Side-chain replacements in a minibinder against an Adhaeribacter DUF3140 protein

The target was a DUF3140 domain-containing protein from Adhaeribacter, possibly a single domain of it: MLHLLKLSKTVVKTKDQIYAEFRDLVNMGSGELGKFLYSKESKLVDAEPQETDISPRKAGDRTIKILRKKRFELTKSNFEHMERVIAYLPKKIAERPEGDLAESIWRYSLMSWGHDPLKAPKIK

The starting design was a 63-residue minibinder: SREELEREYARLLARVLVVEDDEEFDAVRNRAKQIYYHLTGKYFSLAAYLAGEDPAEEEPAAQ

This is the structural model for those sequences.
Amino acid sequence: MLHLLKLSKTVVKTKDQIYAEFRDLVNMGSGELGKFLYSKESKLVDAEPQETDISPRKAGDRTIKILRKKRFELTKSNFEHMERVIAYLPKKIAERPEGDLAESIWRYSLMSWGHDPLKAPKIK
Amino acid sequence: SREELEREYARLLARVLVVEDDEEFDAVRNRAKQIYYHLTGKYFSLAAYLAGEDPAEEEPAAQ
Repeated sequence: MLHLLKLSKTVVKTKDQIYAEFRDLVNMGSGELGKFLYSKESKLVDAEPQETDISPRKAGDRTIKILRKKRFELTKSNFEHMERVIAYLPKKIAERPEGDLAESIWRYSLMSWGHDPLKAPKIK
Repeated sequence: SREELEREYARLLARVLVVEDDEEFDAVRNRAKQIYYHLTGKYFSLAAYLAGEDPAEEEPAAQ
């Protein structure tokens, strides 16, 4: 029924598409993310083996800077980071562990990149 | 009607790509998610939709 509006897979994403994907996946505000990056839970993520070419702290810091800008202020470097975020988050979300999620490194890793998997989806 | 909601859903998905205002973006996306939930009983992932993947999200499992 709602599959009437499926986007074709493309080789290259437009900036509009990258931005929309980023805005949908990142559900933490800049203040909320900033508080998390100073938390003991964030330090537990820092102590883990690094998963990507940048640290979780650096990823969070760059995400905060993007969240504080209007769309017209976003730079080429900002879009490159958003591409990292929209690649990282879905893959990490799919690695959902069994057991308690609230105090998992999985959740904290996602939070360092701007996504809290335990935030309730808004329906209304 | 269902047909009206499907048309509105389509309009919102086209709109979400061109909205520059942060509050309007959130409103457009959230309304699309609301319509999707009403019609399907499932949560809508805009990011999955835009990536060309199944946008239907599973409800969180009980722990």

The site centred on a helical stretch of the target, from Q17 to L25, where the small A20 lay among charged E21, R23 and D24. The binder's second helix faced R23 through D22, F25, D26 and R29, while its third helix rested L46, A47 and L50 on the neighbouring surface. At the edges, binder Y49 met target K6 and L7, and binder Q34 and Y43 met the target's C-terminal tail. All structures and binding effects here were computed, not measured, and may be mistaken. Each design was compared with the baseline, the best design up to that point.

R29->N, in the second helix, made computed binding go down sharply. Arginine had hydrogen-bonded to the backbone of target R23, and with asparagine no reliable complex was predicted. Asparagine is polar too, but much shorter and uncharged, so the position may have needed reach, positive charge or both.

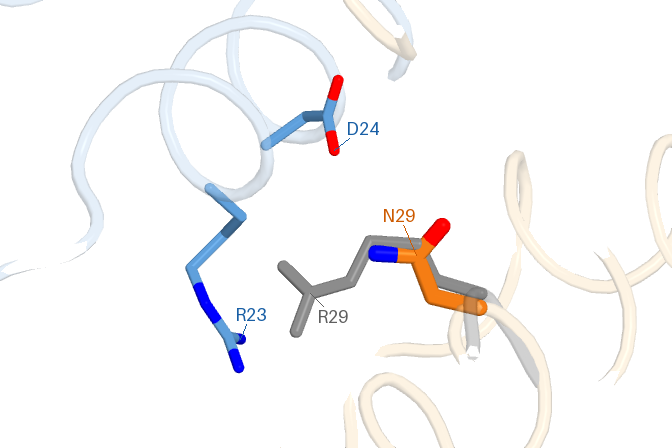
R29->N overlaid on the earlier pose near target R23 and D24, with the old side chain gray, the new one orange and target residues blue. Each close-up shows one of several predicted models, with close polar atoms joined by dashes; a bond that most other predictions lack is treated as absent in the text.

G52->E, in the loop after the third helix, scored far below the baseline. Glycine had only grazed target L7 and K9, and the variant had no dependable placement. A glutamate near a lysine might look attractive, but glycine allows backbone turns that other residues strain to make, and that freedom may have mattered more.

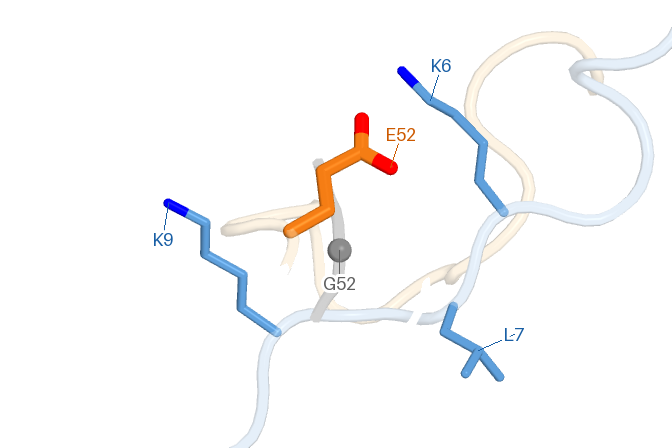
G52->E overlaid on the earlier pose, with target K6, L7 and K9.

With S45->L, just before the third helix, the design was predicted to bind much more weakly. Serine had made marginal contact with target D24, and the leucine version could not be docked with certainty. Serine often caps the start of a helix. Leucine cannot, and it would also bring hydrophobic bulk close to a carboxylate.

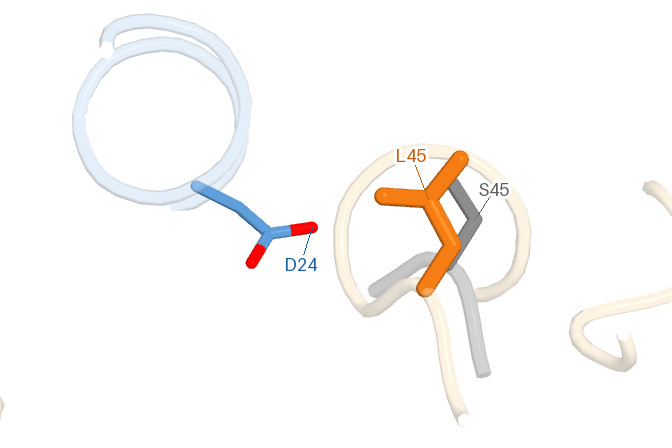
S45->L beside target D24.

L13->M + L50->V underperformed badly in silico. L13, in the first helix, had no consistent target contact, whereas L50 lay against target A20 and E21 and hydrogen-bonded through its backbone to Q17. The resulting binding mode was uncertain. Valine is shorter and less suited to helices, but methionine could also have disturbed the binder's own packing.

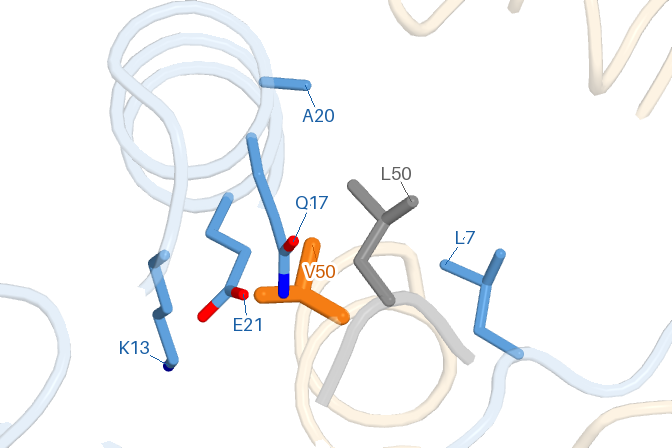
L50->V overlaid on the earlier pose, with target L7, K13, Q17, A20 and E21.

L46->T + L50->S, both in the third helix, ranked far worse than the baseline. L46 had rested on target D24 and made a backbone hydrogen bond to it, near L50's patch on A20 and E21. No credible arrangement emerged for the variant. Two small polar residues probably stripped away too much nonpolar surface, although their separate effects were unknown.

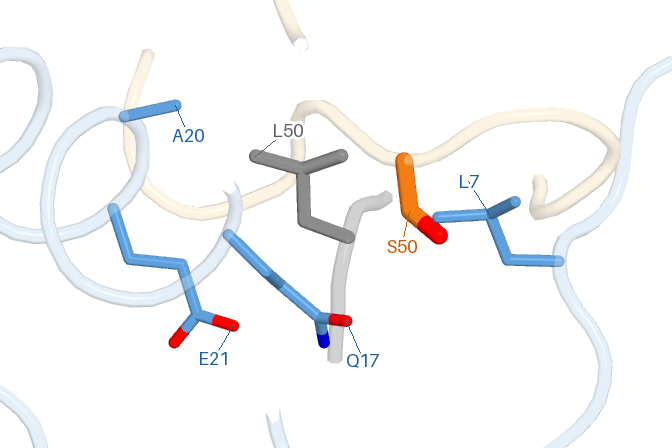
L50->S overlaid on the earlier pose, with target L7, Q17, A20 and E21.

For L50->F + A51->L, computed binding fell steeply. A51 had sat just within reach of target K9, K13 and E21, next to the more closely packed L50. Both replacements added bulk, and the complex became poorly defined. Crowding at the end of the third helix was plausible, from either residue or both.

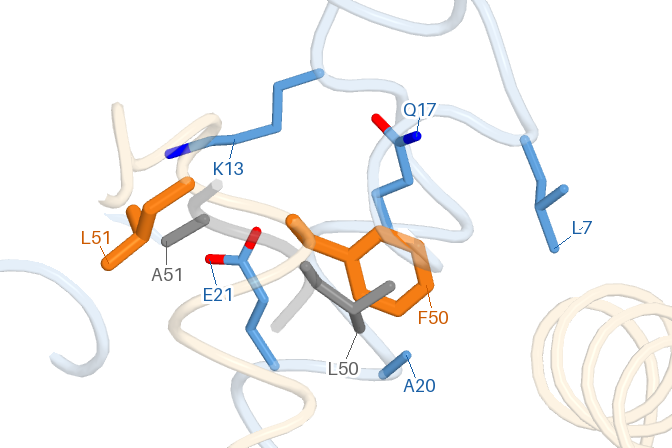
L50->F + A51->L near target L7, K13, Q17, A20 and E21.

L39->F + Y49->D scored well below the baseline. L39, in the second helix, had no regular partner on the target, while Y49, in the third, lay on target K6 and L7. The variant found no convincing pose. Aspartate might complement a lysine but cannot cover a leucine as an aromatic ring does. The larger residue at 39 may have contributed too.

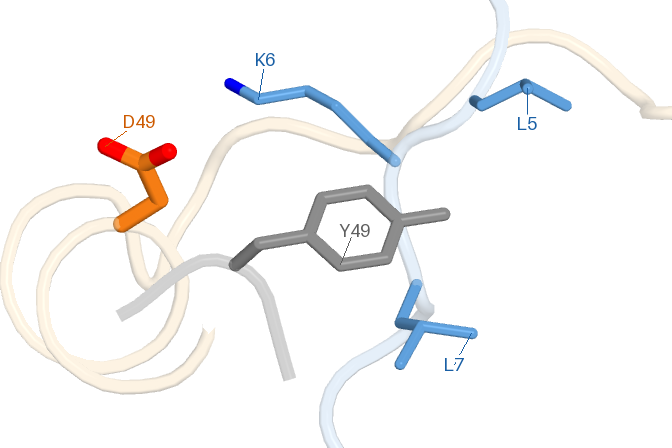
Y49->D overlaid on the earlier pose, with target L5, K6 and L7.

D26->S, in the second helix, was predicted to bind more tightly and became the baseline. Aspartate had formed a salt bridge with target R23, whereas serine made no lasting target contact. Elsewhere, the backbones of binder V19 and E20 gained hydrogen bonds to R23, and binder L17 settled against target Q17. Three other links disappeared: binder D22 to target Y19, binder R29 to the target R23 backbone, and binder K33 to target D24. Removing the aspartate may have freed R23 to engage the loop between the first two helices. A salt bridge can be worth giving up if its partner has a better alternative.

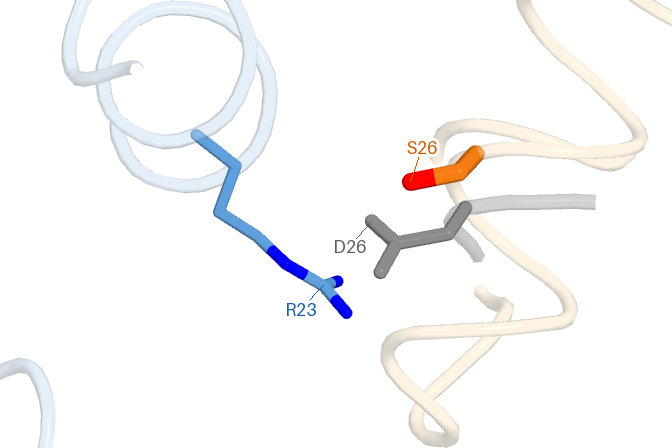
D26->S beside target R23.

Y43->F, in the loop between the second and third helices, ranked far worse. In the new baseline, tyrosine only brushed target K124. Phenylalanine pressed against target P121 and I123, but the binder as a whole adopted a different pose. Losing the hydroxyl may have favored this more hydrophobic arrangement, and the added local contact did not mean a better complex.

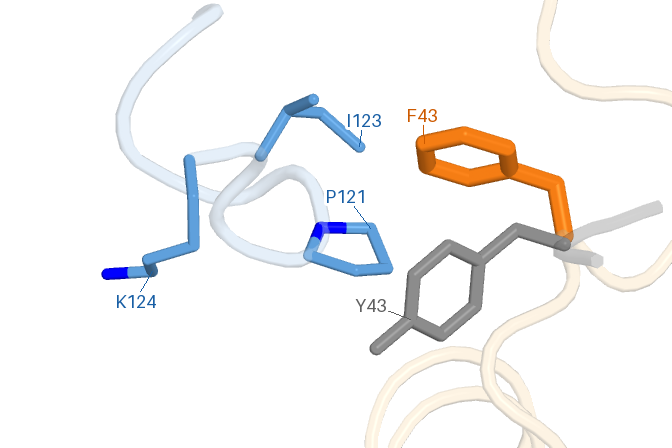
Y43->F with target P121, I123 and K124.

R2->E, at the start of the first helix, outperformed the baseline in silico and was carried forward. Arginine had only skimmed target M1, and glutamate had no persistent contact, so the contacts did not explain the gain. An acidic residue generally suits the N-terminal end of a helix, and it might also suit this lysine-rich target.

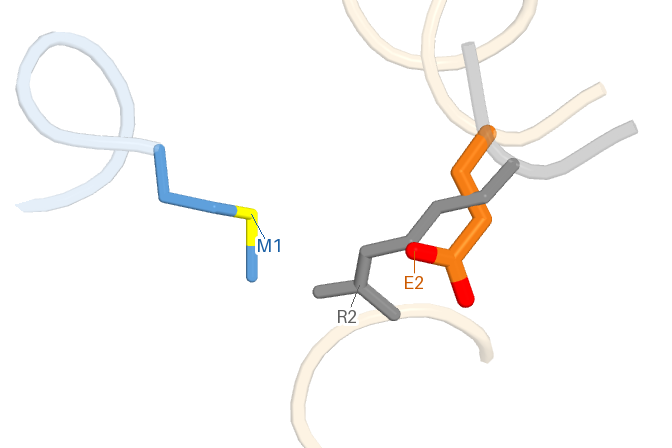
R2->E near target M1.

V19->W + L50->I sent computed binding far down. V19's backbone had hydrogen-bonded to target R23, and L50 had covered target A20 and E21. The variant could not be placed reliably. Tryptophan might have distorted the loop, or isoleucine's branching close to the backbone might have spoiled the third helix's fit. The pair did not distinguish these possibilities.

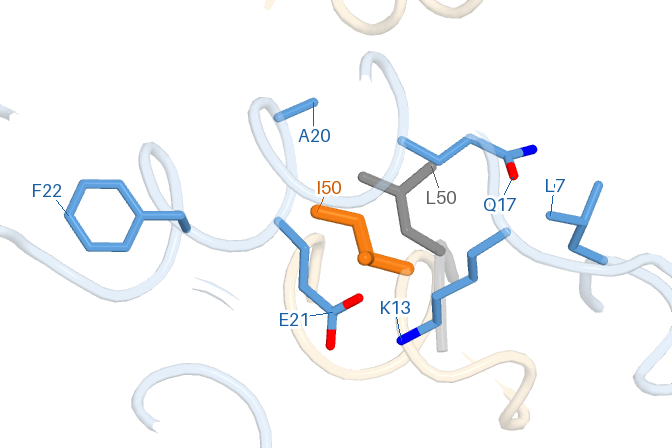
L50->I overlaid on the earlier pose, with target L7, K13, Q17, A20, E21 and F22.

A14->Q, in the first helix, scored about level with the baseline and was not kept. Neither residue made steady contact with the target. The position apparently had room for a longer polar side chain but nothing to offer it.

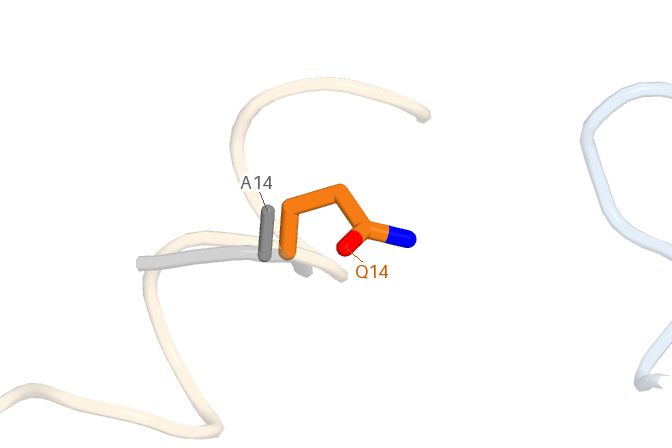
A14->Q, with no target residue near enough to draw.

Y9->F + A10->Q, also in the first helix, ranked better, and both were kept in the baseline. Tyrosine had been at the fringe of target L4, and phenylalanine now packed against it. Position 10 went from no stable contact to a light touch on target H3 and L5, while binder K33 gained contact with target I123. A purely nonpolar ring against leucine offered a reasonable explanation, but neither replacement was tested alone.

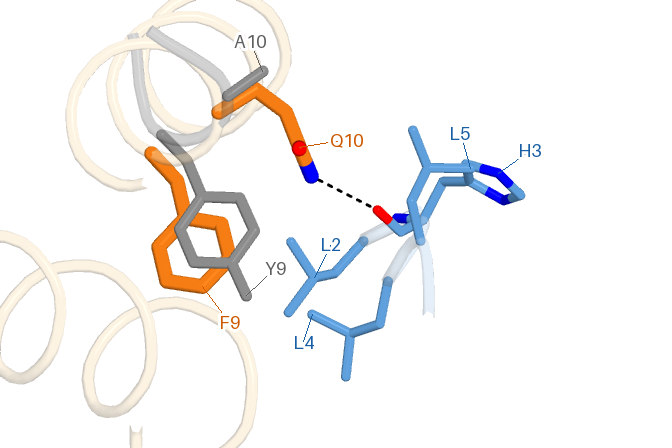
Y9->F + A10->Q with target L2, H3, L4 and L5.

With E6->R, in the same helix, predicted binding was weaker. Glutamate had lain against target L2 and hydrogen-bonded to its backbone. Arginine held no steady contact, and the binder took up a different pose. A carboxylate can accept a hydrogen bond from a backbone amide and arginine's side chain cannot, so the replacement probably released a tether on the target's N-terminal segment.

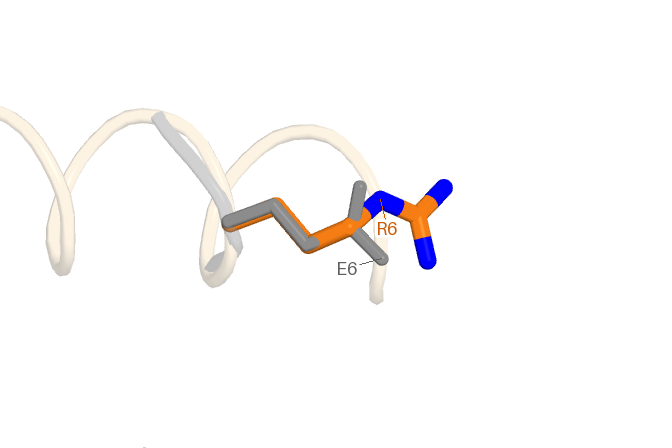
E6->R with the old binder overlaid on the new pose and no target residue near enough to draw.

E20->Q, in the loop after the first helix, underperformed the baseline in silico. Glutamate had packed against target R71 and made a backbone hydrogen bond to target R23. Glutamine kept the R71 contact, but the hydrogen bond was lost and the pose shifted. Since the two side chains are nearly the same size, negative charge probably helped hold the loop near these arginines.

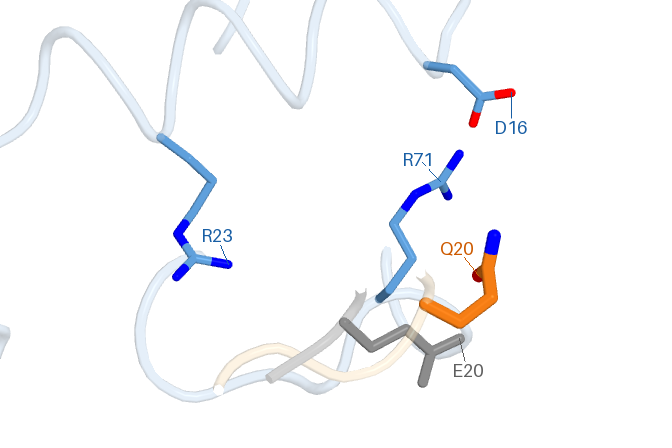
E20->Q with target D16, R23 and R71.

A51->V, at the end of the third helix, scored far below the baseline. Alanine had been in faint contact with target K13 and E21, and valine left no trustworthy binding mode. As with the earlier design containing leucine here, there may have been little room to spare. Valine's poorer fit to a helix could have added to the cost.

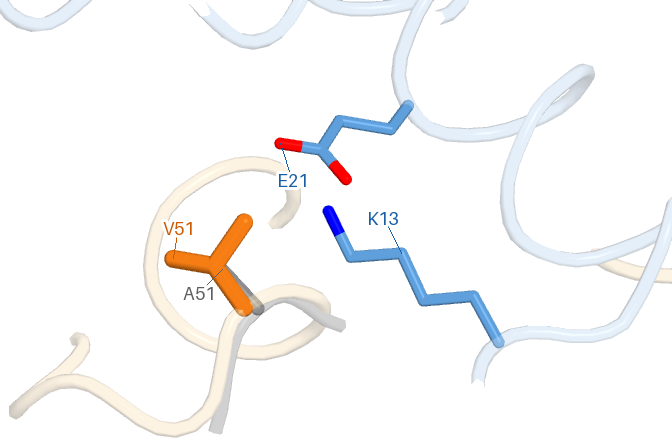
A51->V between target K13 and E21.

V16->F, in the first helix, was predicted to bind far more weakly. Both side chains only grazed target A20, but the pose shifted, and binder F9 and Y36 both lost their contact with target L4. The large ring seemed to add nothing locally while disturbing packing farther away.

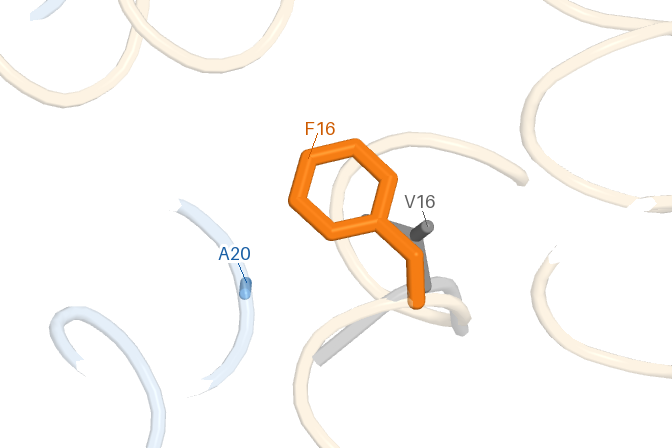
V16->F near target A20.

E20->L + K33->G ranked much worse than the baseline. E20 had engaged target R23 and R71, and K33, in the second helix, had lain against target I123. No well-defined complex was predicted. Leucine removed the charge, as glutamine had, while glycine removed a contacting side chain and probably loosened the helix. The loss could not be divided between them.

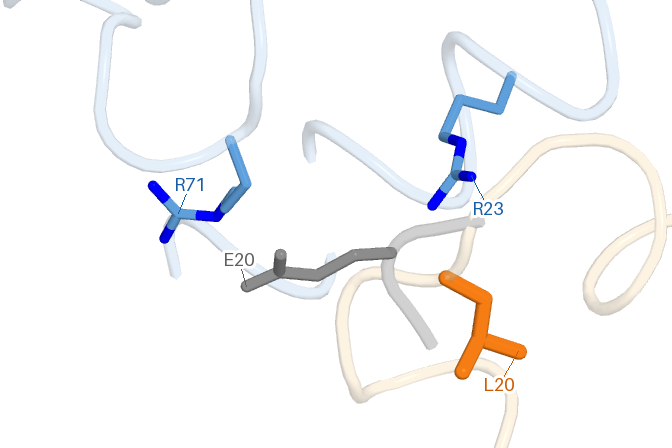
E20->L overlaid on the earlier pose, with target R23 and R71.

The best design carried R2->E + Y9->F + A10->Q + D26->S. It ranked far better than the start, and its interface was predicted with confidence: SEEELEREFQRLLARVLVVEDDEEFSAVRNRAKQIYYHLTGKYFSLAAYLAGEDPAEEEPAAQ

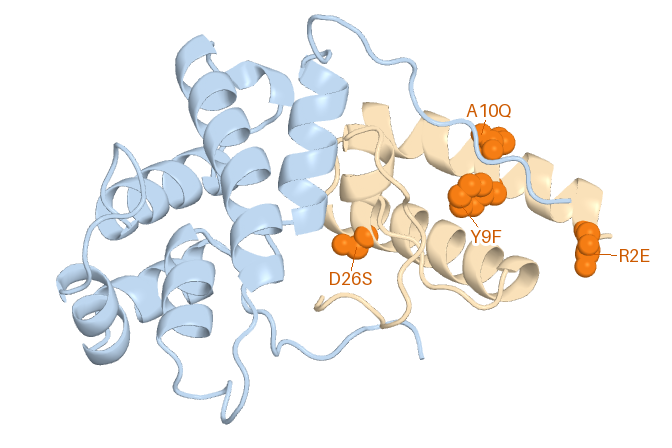
The final complex, with the target pale blue, the binder pale orange and the side chains changed from the start as orange spheres.

At the centre of this target, the predictions favored an acidic loop around R23. The backbones of binder V19, E20 and D21 hydrogen-bonded to that arginine, and binder D22 formed a salt bridge with it. Glutamate was preferred at 20, beside target R71, but serine was preferred to aspartate at 26. Long, basic R29 paired with target D24 in the final model. Nonpolar L17, F25, L46, A47 and L50 covered the target's helical surface from D16 to L25. Every design that replaced L50 ranked far worse, though each also carried a second replacement.

At the edges, the models favored hydrophobic cover for the target's N-terminal leucines: binder L39 on L2, F9 and Y36 on L4, and Y49 on L5, with E6 as a hydrogen-bond acceptor for the target backbone. On the target's other tail, binder K33 and Q34 lay against I123, while binder P60, A62 and Q63 met residues from P117 to K122.

The predictions argued against reversing the charge at binder position 6, neutralizing 20, putting a short neutral residue at 29 or removing the hydroxyl of Y43. They also favored leaving V16, S45, A51 and G52 small. These residues hardly touched the target, yet enlarging any one of them sharply reduced computed binding.